# Nanobody mutations against an anti-sigma factor antagonist

Target, an anti-sigma factor antagonist from Pseudomonadota: MAMQINTSTAGDKAIIRLAGRFDFNDHRTFKMNYEPLLLLATVKTLEIDMEGIEYLDSSALGMMMLLRERSQAVGKTVVLSKPSSTVAQVLDIANFSKLFTITK

Starting nanobody, numbered sequentially along the chain: QVQLVQSGGGLVQAGGSLRLSCAASVRLLDILVVGWYRQAPGKQRELVADIFNKGNTGYADSGKGRFTISRDNAKNTVYLQMNRLKPEDTAVYYCHALIVTGTFKGAWGQGTQVTVSS

Modelled complex:
Amino acid sequence: MAMQINTSTAGDKAIIRLAGRFDFNDHRTFKMNYEPLLLLATVKTLEIDMEGIEYLDSSALGMMMLLRERSQAVGKTVVLSKPSSTVAQVLDIANFSKLFTITK
Amino acid sequence: QVQLVQSGGGLVQAGGSLRLSCAASVRLLDILVVGWYRQAPGKQRELVADIFNKGNTGYADSGKGRFTISRDNAKNTVYLQMNRLKPEDTAVYYCHALIVTGTFKGAWGQGTQVTVSS
């Protein structure tokens, strides 16, 4: 199942909701959805809502790290939310808690 | 500027074995994860196996039980041992490295063809 992505804003937070498979093939779509959010002066936090994610590969890890780098360059932070137990294991192996705030 | 140089592909009969190599220009301990991907004609590129700098490994269902990922830190090389090869394993295989030190960097190997004949 291809990645599904939806964005919205609430106050100073932008939410990027992901569902399905987030893998190598989704890099352009992911970037096209987050880049406009980086331009919003009122947004201070980008939340990646992972509740719908069934699968991540190592390329997806890299795409999230690139988003973090670009967000920091414009003074914004990235939070990861609602990973499944399977996804949370991948994030733990990758030590993503050292890079991101991860919420349940 | 991490460079990944691949070797070990080729033509093999079904049931045979190949070992793919991916030599990195930096120490493997400085790479968070190395993954082997493959892309068959007309299909999307997919992860086959990966190995993290901590040593954790993962395998896609398509190669589980037949493929083994391993590494030699002294040679800065990651291997994919592929046994009991099937025609559906025919693809171009790519290694990918995700580096976390300093600025984010991802790198891809040049690709190697694996062809499994029946």

All structures and mutation effects described here come from computational prediction, not measurement.

## Design 1

p.Asn56Met + p.Leu98Trp + p.Phe104Met gives a much poorer predicted binder than its parent, the starting nanobody. In the parent, CDR2 Asn56 rests against target Ile93, while CDR3 Leu98 and Phe104 together cover a helical patch of target Leu61, Gly62, Met65 and Leu66. The mutant cannot be placed reliably. Tryptophan may crowd this patch, but the mutations are not tested separately.

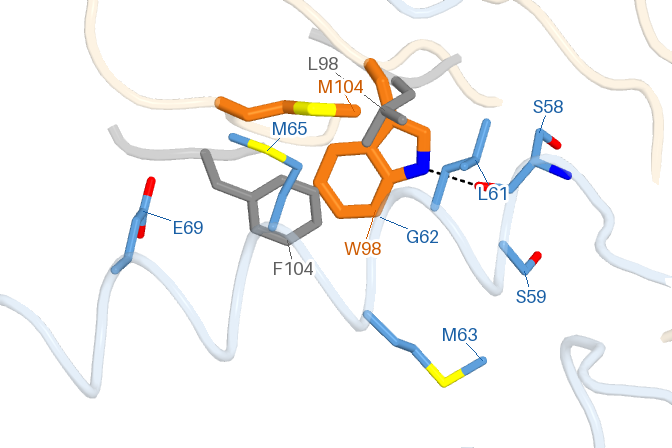
p.Leu98Trp and p.Phe104Met near target Leu61, Gly62 and Met65, with old side chains gray, new ones orange and target residues blue. These views use one predicted model apiece and draw its polar contacts as dashes; the discussion ignores those that don't recur across predictions.

## Design 2

p.Val34Met + p.Lys54Arg yields a better predicted binder and becomes the parent. CDR2 Lys54 hydrogen-bonds to target Asn95, whereas arginine, with its broad guanidinium group, bonds to the backbone of target Asp92. CDR1 position 34 makes no consistent target contact before or after. The arginine is the more visible explanation, although methionine could contribute indirectly.

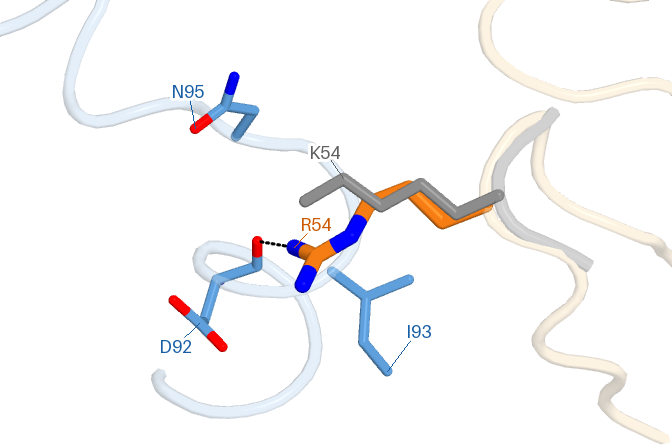
p.Lys54Arg beside target Asp92, Ile93 and Asn95.

## Design 3

With p.Ile99Val + p.Thr103Gly + p.Gly106Phe, all in CDR3, the nanobody is a far poorer predicted binder. Phe106 gains contact with target Ser59 and Gly62, position 103 still grazes target Glu69, and position 99 loses its faint contact with target Met65. Elsewhere, nanobody Leu32 reaches target Met65 and His96 meets target Ser58, while Leu47 leaves target Asp57. These contacts do not readily explain so large a decline.

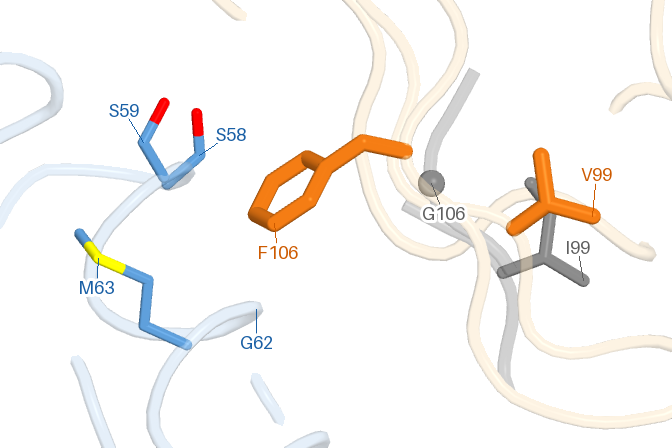
p.Gly106Phe and p.Ile99Val with target Ser58, Ser59, Gly62 and Met63.

## Design 4

A much poorer predicted binder results from p.Phe52Trp + p.Arg54Tyr, and no dependable complex emerges. The parent's CDR2 Phe52 sits against target Leu61, Ile93 and Ala94, a nonpolar site that may not accommodate a larger ring. Tyrosine also removes the arginine that bonds to the target's Asp92 backbone.

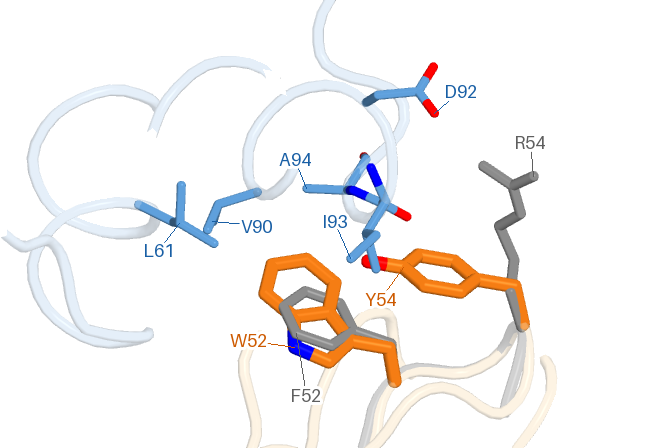
p.Arg54Tyr and p.Phe52Trp, overlaid on the parent's pose, near target Leu61, Asp92, Ile93 and Ala94.

## Design 5

p.Lys105Asp + p.Gly106Phe makes a far poorer predicted binder. Neither CDR3 position contacts the target consistently in the parent, and the mutant's placement is uncertain, so contacts offer no explanation. Reversing a charge and replacing a flexible glycine might alter the loop's shape.

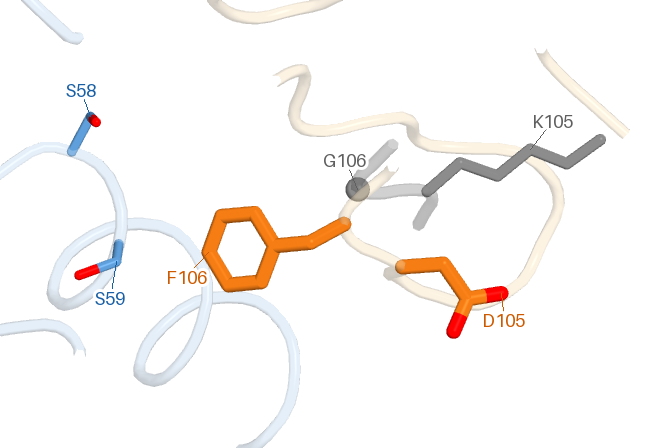
p.Gly106Phe and p.Lys105Asp near target Ser58 and Ser59.

## Design 6

The p.Asp50Ser + p.Phe104Leu mutant is a much poorer predicted binder, with no reliable binding mode. The parent's CDR2 Asp50 only brushes target Ser58, but Phe104 spans target Gly62, Met65 and Leu66. Leucine retains hydrophobicity without the flat ring, which may be needed to cover this stretch of helix.

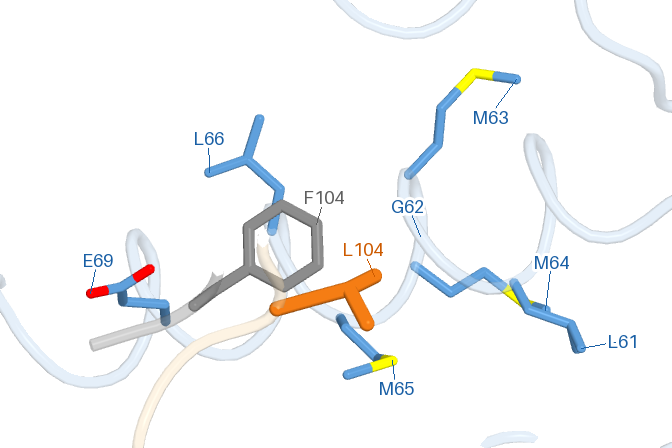
p.Phe104Leu, overlaid on the parent's pose, near target Gly62, Met65 and Leu66.

## Design 7

p.Leu98Arg + p.Val100Ala produces a far poorer predicted binder that the model cannot position with confidence. Both original CDR3 side chains lie against target Met65, and Leu98 also meets target Leu61 and Gly62. Arginine brings charge to this nonpolar surface and alanine reaches less of it, so either could be costly.

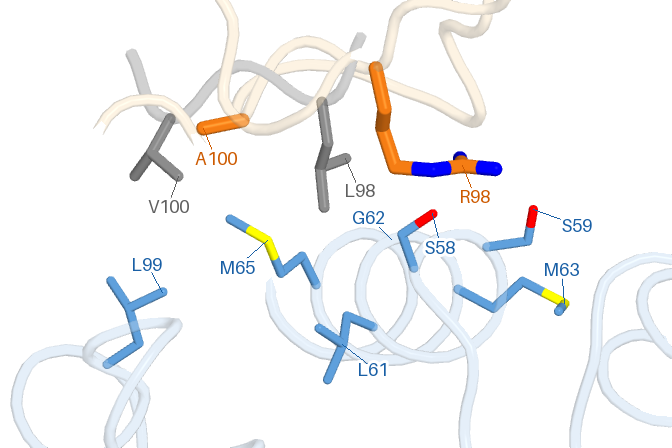
p.Leu98Arg and p.Val100Ala near target Leu61, Gly62 and Met65.

## Design 8

Combining p.Asn56Gly + p.Leu98Ile again gives a much poorer predicted binder, whose pose is unresolved. Glycine removes the side chain that touches target Ile93. Isoleucine matches leucine in size but branches closer to the backbone, so shape as well as hydrophobicity may matter against target Leu61, Gly62 and Met65.

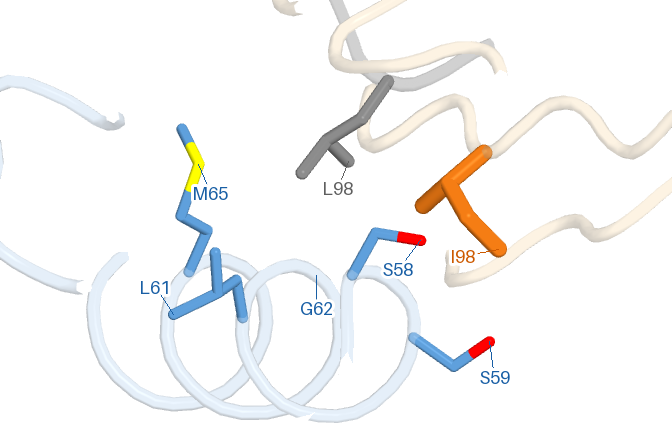
p.Leu98Ile facing target Leu61, Gly62 and Met65.

## Design 9

p.Leu32Tyr + p.Phe104Lys is a far poorer predicted binder. In CDR1, Leu32 touches target Ala94; tyrosine keeps that contact, adds target Phe96 and hydrogen-bonds to the backbone of target Ala94 and Asn95. Lys104, however, gives up the phenylalanine's contacts with target Gly62, Met65 and Leu66. Nanobody Val100 also leaves target Met65, although Lys105 reaches target Leu66. The lost hydrophobic cover plausibly outweighs the gains.

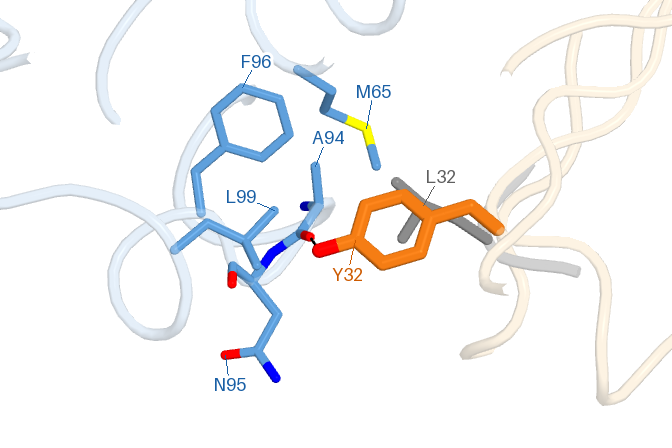
p.Leu32Tyr among target Met65, Ala94, Asn95 and Phe96.

## Design 10

Introducing p.Asn56Pro + p.Ile99Val leaves a much poorer predicted binder without a trustworthy pose. Proline replaces the asparagine beside target Ile93 and restricts the backbone, possibly distorting CDR2. The parent's Ile99 scarcely meets target Met65, but a structural role in CDR3 cannot be excluded.

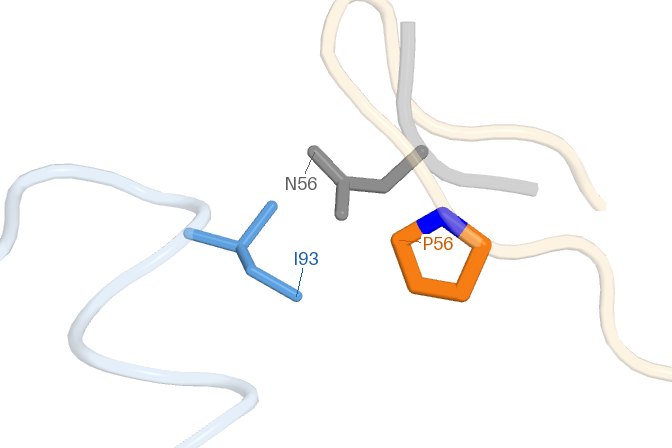
p.Asn56Pro beside target Ile93.

## Design 11

p.Asp30Asn + p.Asn56Pro is likewise a far poorer predicted binder, and its placement is unreliable. CDR1 Asp30 has no stable target contact to lose. The proline shared with design 10 is therefore the likelier cause, though it is never examined alone.

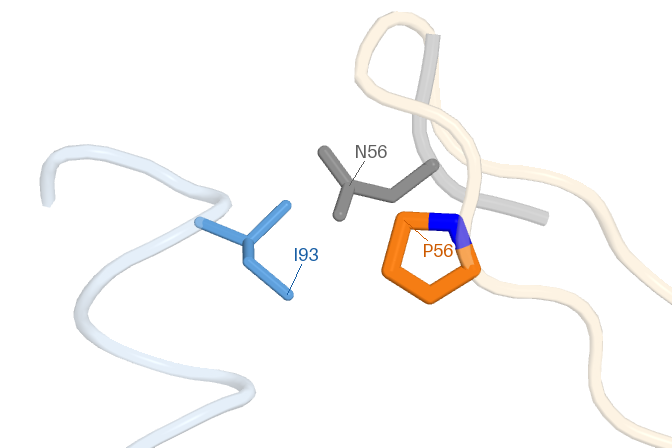
p.Asn56Pro next to target Ile93.

## Design 12

p.Leu32Phe + p.Arg54Gln gives a poorer predicted binder. Position 32 moves from target Ala94 to Met65, and Gln54 hydrogen-bonds to target Asn95 instead of the Asp92 backbone. The whole nanobody shifts: its framework residues Gln44 and Arg45 bond to target Arg21, and its Leu47 backbone to target Tyr55. Framework Tyr37 loses its hydrogen bonds to target Ser58 and Ser59, and the replacements apparently do not compensate.

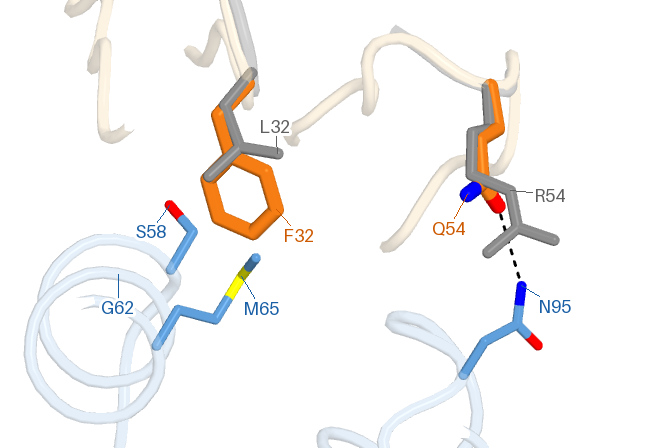
p.Leu32Phe and p.Arg54Gln near target Ser58, Met65 and Asn95, with the parent overlaid on the new pose.

## Design 13

A far poorer predicted binder follows from p.His96Ser + p.Leu98Val, with no convincing complex. The parent's CDR3 His96 lightly touches target Ser58 and Ser59, next to the Leu61, Gly62 and Met65 patch that Leu98 covers. Shortening both side chains may leave this helix underpacked.

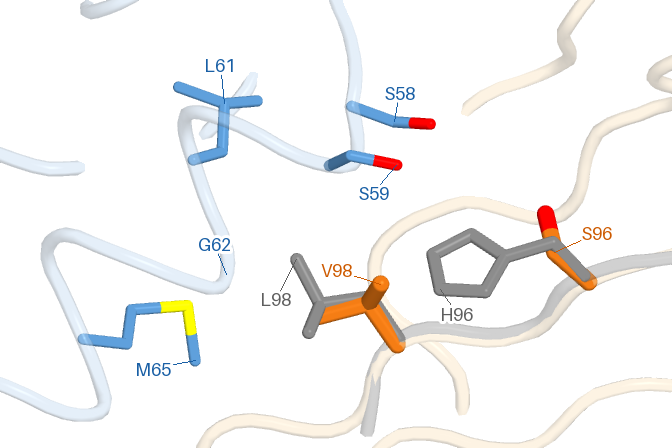
p.Leu98Val and p.His96Ser, overlaid on the parent's pose, near target Ser58, Ser59, Leu61 and Met65.

## Design 14

The p.Phe52Leu + p.His96Gln + p.Phe104Gly mutant is a much poorer predicted binder and cannot be positioned reliably. It lacks the ring that meets target Leu61, Ile93 and Ala94, and the one covering target Gly62, Met65 and Leu66. These losses probably matter more than changing the histidine, which only skims target Ser58 and Ser59.

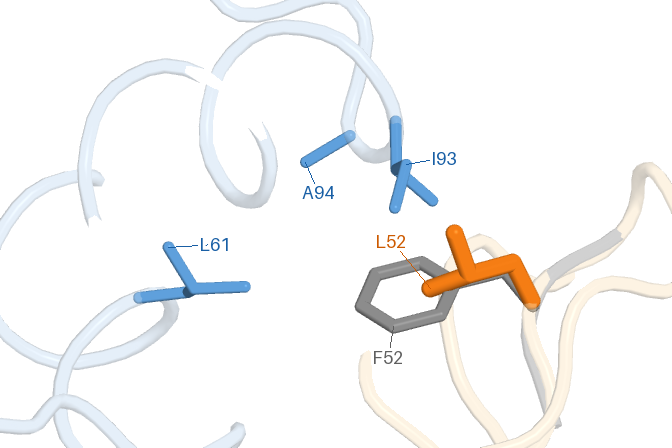
p.Phe52Leu, overlaid on the parent's pose, facing target Leu61, Ile93 and Ala94.

## Design 15

p.Leu32Tyr + p.Phe52Tyr + p.Arg54Ala yields a poorer predicted binder. Position 32 exchanges target Ala94 for Met65, Tyr52 keeps target Leu61 and Ala94 but loses Ile93, and Ala54 makes no consistent contact. The nanobody shifts, gaining hydrogen bonds to target Arg21, Tyr55 and Ser58, while its Gln44 leaves target Asn25. As in design 12, its Tyr37 loses bonds to target Ser58 and Ser59, which may contribute to the decline.

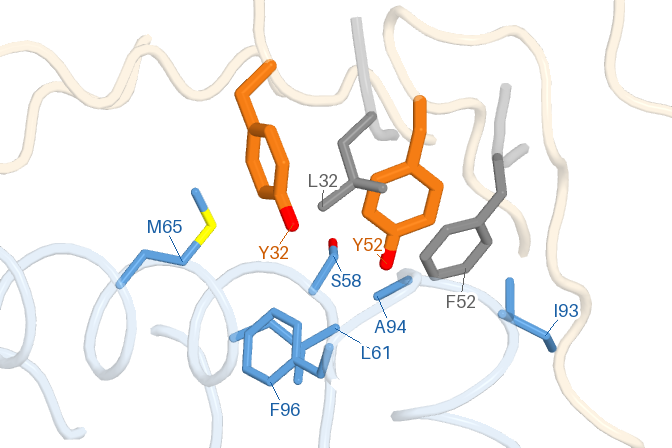
p.Phe52Tyr and p.Leu32Tyr near target Leu61, Met65, Ile93 and Ala94.

## Design 16

With p.Val33Gln + p.Phe52Ile, the design is a far poorer predicted binder of uncertain orientation. CDR1 Val33 fits against target Ser58 in the parent, where the longer, polar glutamine may lack room. Isoleucine, like leucine earlier, may not reproduce the phenylalanine's fit against target Leu61, Ile93 and Ala94.

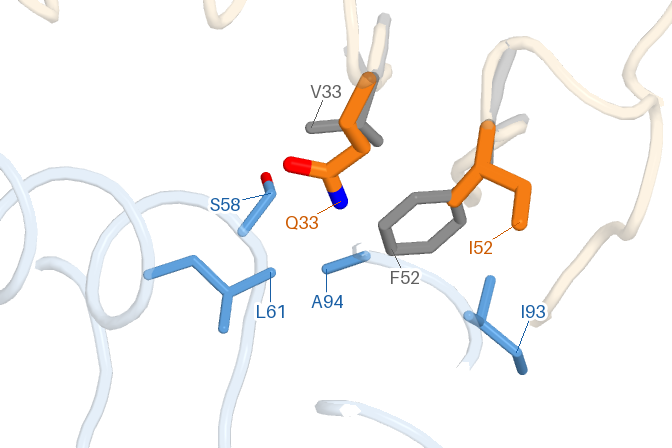
p.Phe52Ile and p.Val33Gln, overlaid on the parent's pose, near target Ser58, Leu61, Ile93 and Ala94.

## Design 17

p.Asp50Gly + p.Leu98Phe makes a much poorer predicted binder, again without a credible pose. Glycine removes a marginal contact with target Ser58, and phenylalanine adds bulk against target Leu61, Gly62 and Met65. Larger, smaller and charged replacements for Leu98 all accompany large declines, suggesting a close fit, though each comes with other mutations.

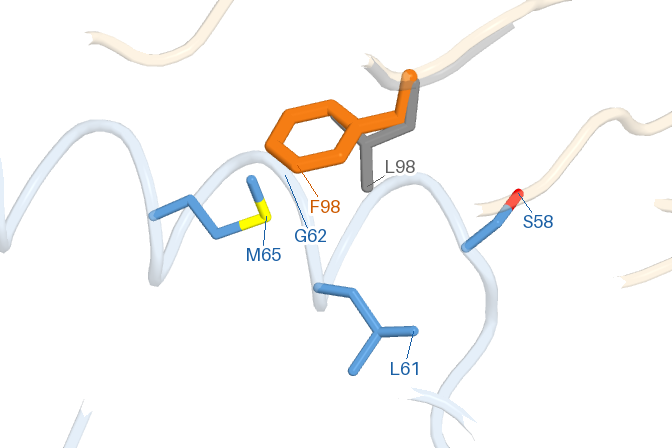
p.Leu98Phe, overlaid on the parent's pose, near target Leu61, Gly62 and Met65.

## Design 18

p.Gly58Ile + p.Lys105Asp + p.Gly106Phe gives a better predicted binder and replaces the parent. None of these positions previously holds a consistent target contact. CDR2 Ile58 now rests on target Val90 and Phe106 lies over target Gly62, where the absence of a side chain leaves room for a ring. Asp105 remains unengaged. Nanobody Asp50 and His96 both gain hydrogen bonds to target Ser58.

Design 5 differs only in lacking p.Gly58Ile, so isoleucine is decisive in this background, perhaps because its hydrophobic contact steadies the pose. Whether the CDR3 mutations add anything is unresolved.

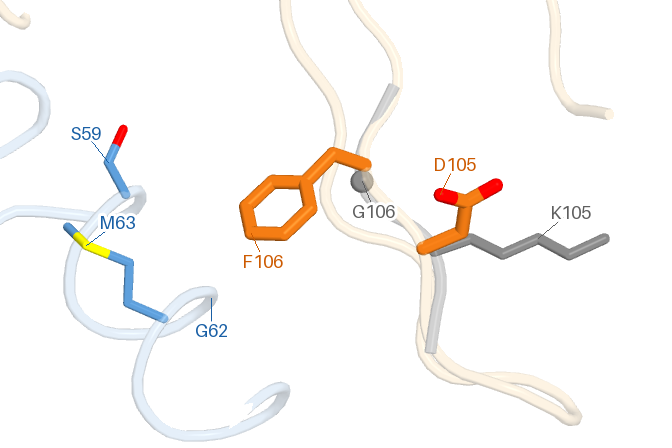
p.Gly106Phe and p.Lys105Asp near target Ser59, Gly62 and Met63.

## Final design and target preferences

Design 18 is the best overall, a far better predicted binder than the starting nanobody, with a confidently modelled interface. It carries p.Val34Met + p.Lys54Arg + p.Gly58Ile + p.Lys105Asp + p.Gly106Phe.

Final sequence: QVQLVQSGGGLVQAGGSLRLSCAASVRLLDILVMGWYRQAPGKQRELVADIFNRGNTIYADSGKGRFTISRDNAKNTVYLQMNRLKPEDTAVYYCHALIVTGTFDFAWGQGTQVTVSS

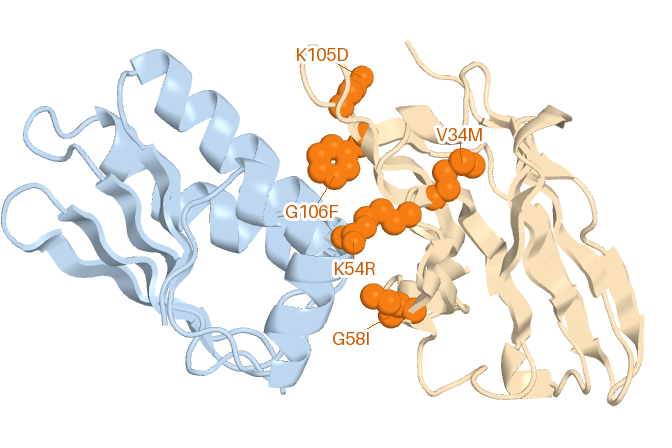
The final complex, with the target pale blue, the nanobody pale orange and side chains that differ from the start as orange spheres.

The predictions favor closely fitted hydrophobic side chains on the target's helices. Nanobody Leu98, Val100 and Phe104 cover the patch formed by target Leu61, Gly62, Met65 and Leu66, joined by Phe106 at Gly62. Nanobody Phe52 bridges target Leu61, Ile93 and Ala94, flanked by Leu32 and Asn56, while Ile58 extends the cover to target Val90.

Polar partners are favored around this core: nanobody Tyr37 for target Asp57, Ser58 and Ser59, Asp50 and His96 for target Ser58, and Arg54 for target Asn95 and the Asp92 backbone. Framework Tyr37, Gln44, Arg45 and Trp108 together enclose target Phe24 and Asn25.

Because every design combines mutations, the cautions for individual positions are inferences. The predictions argue against resizing or reshaping nanobody Phe52, Leu98 or Phe104, placing charge at 98 or 104, replacing Asn56 (notably with proline), and pairing an aromatic residue at 32 with the loss of Arg54.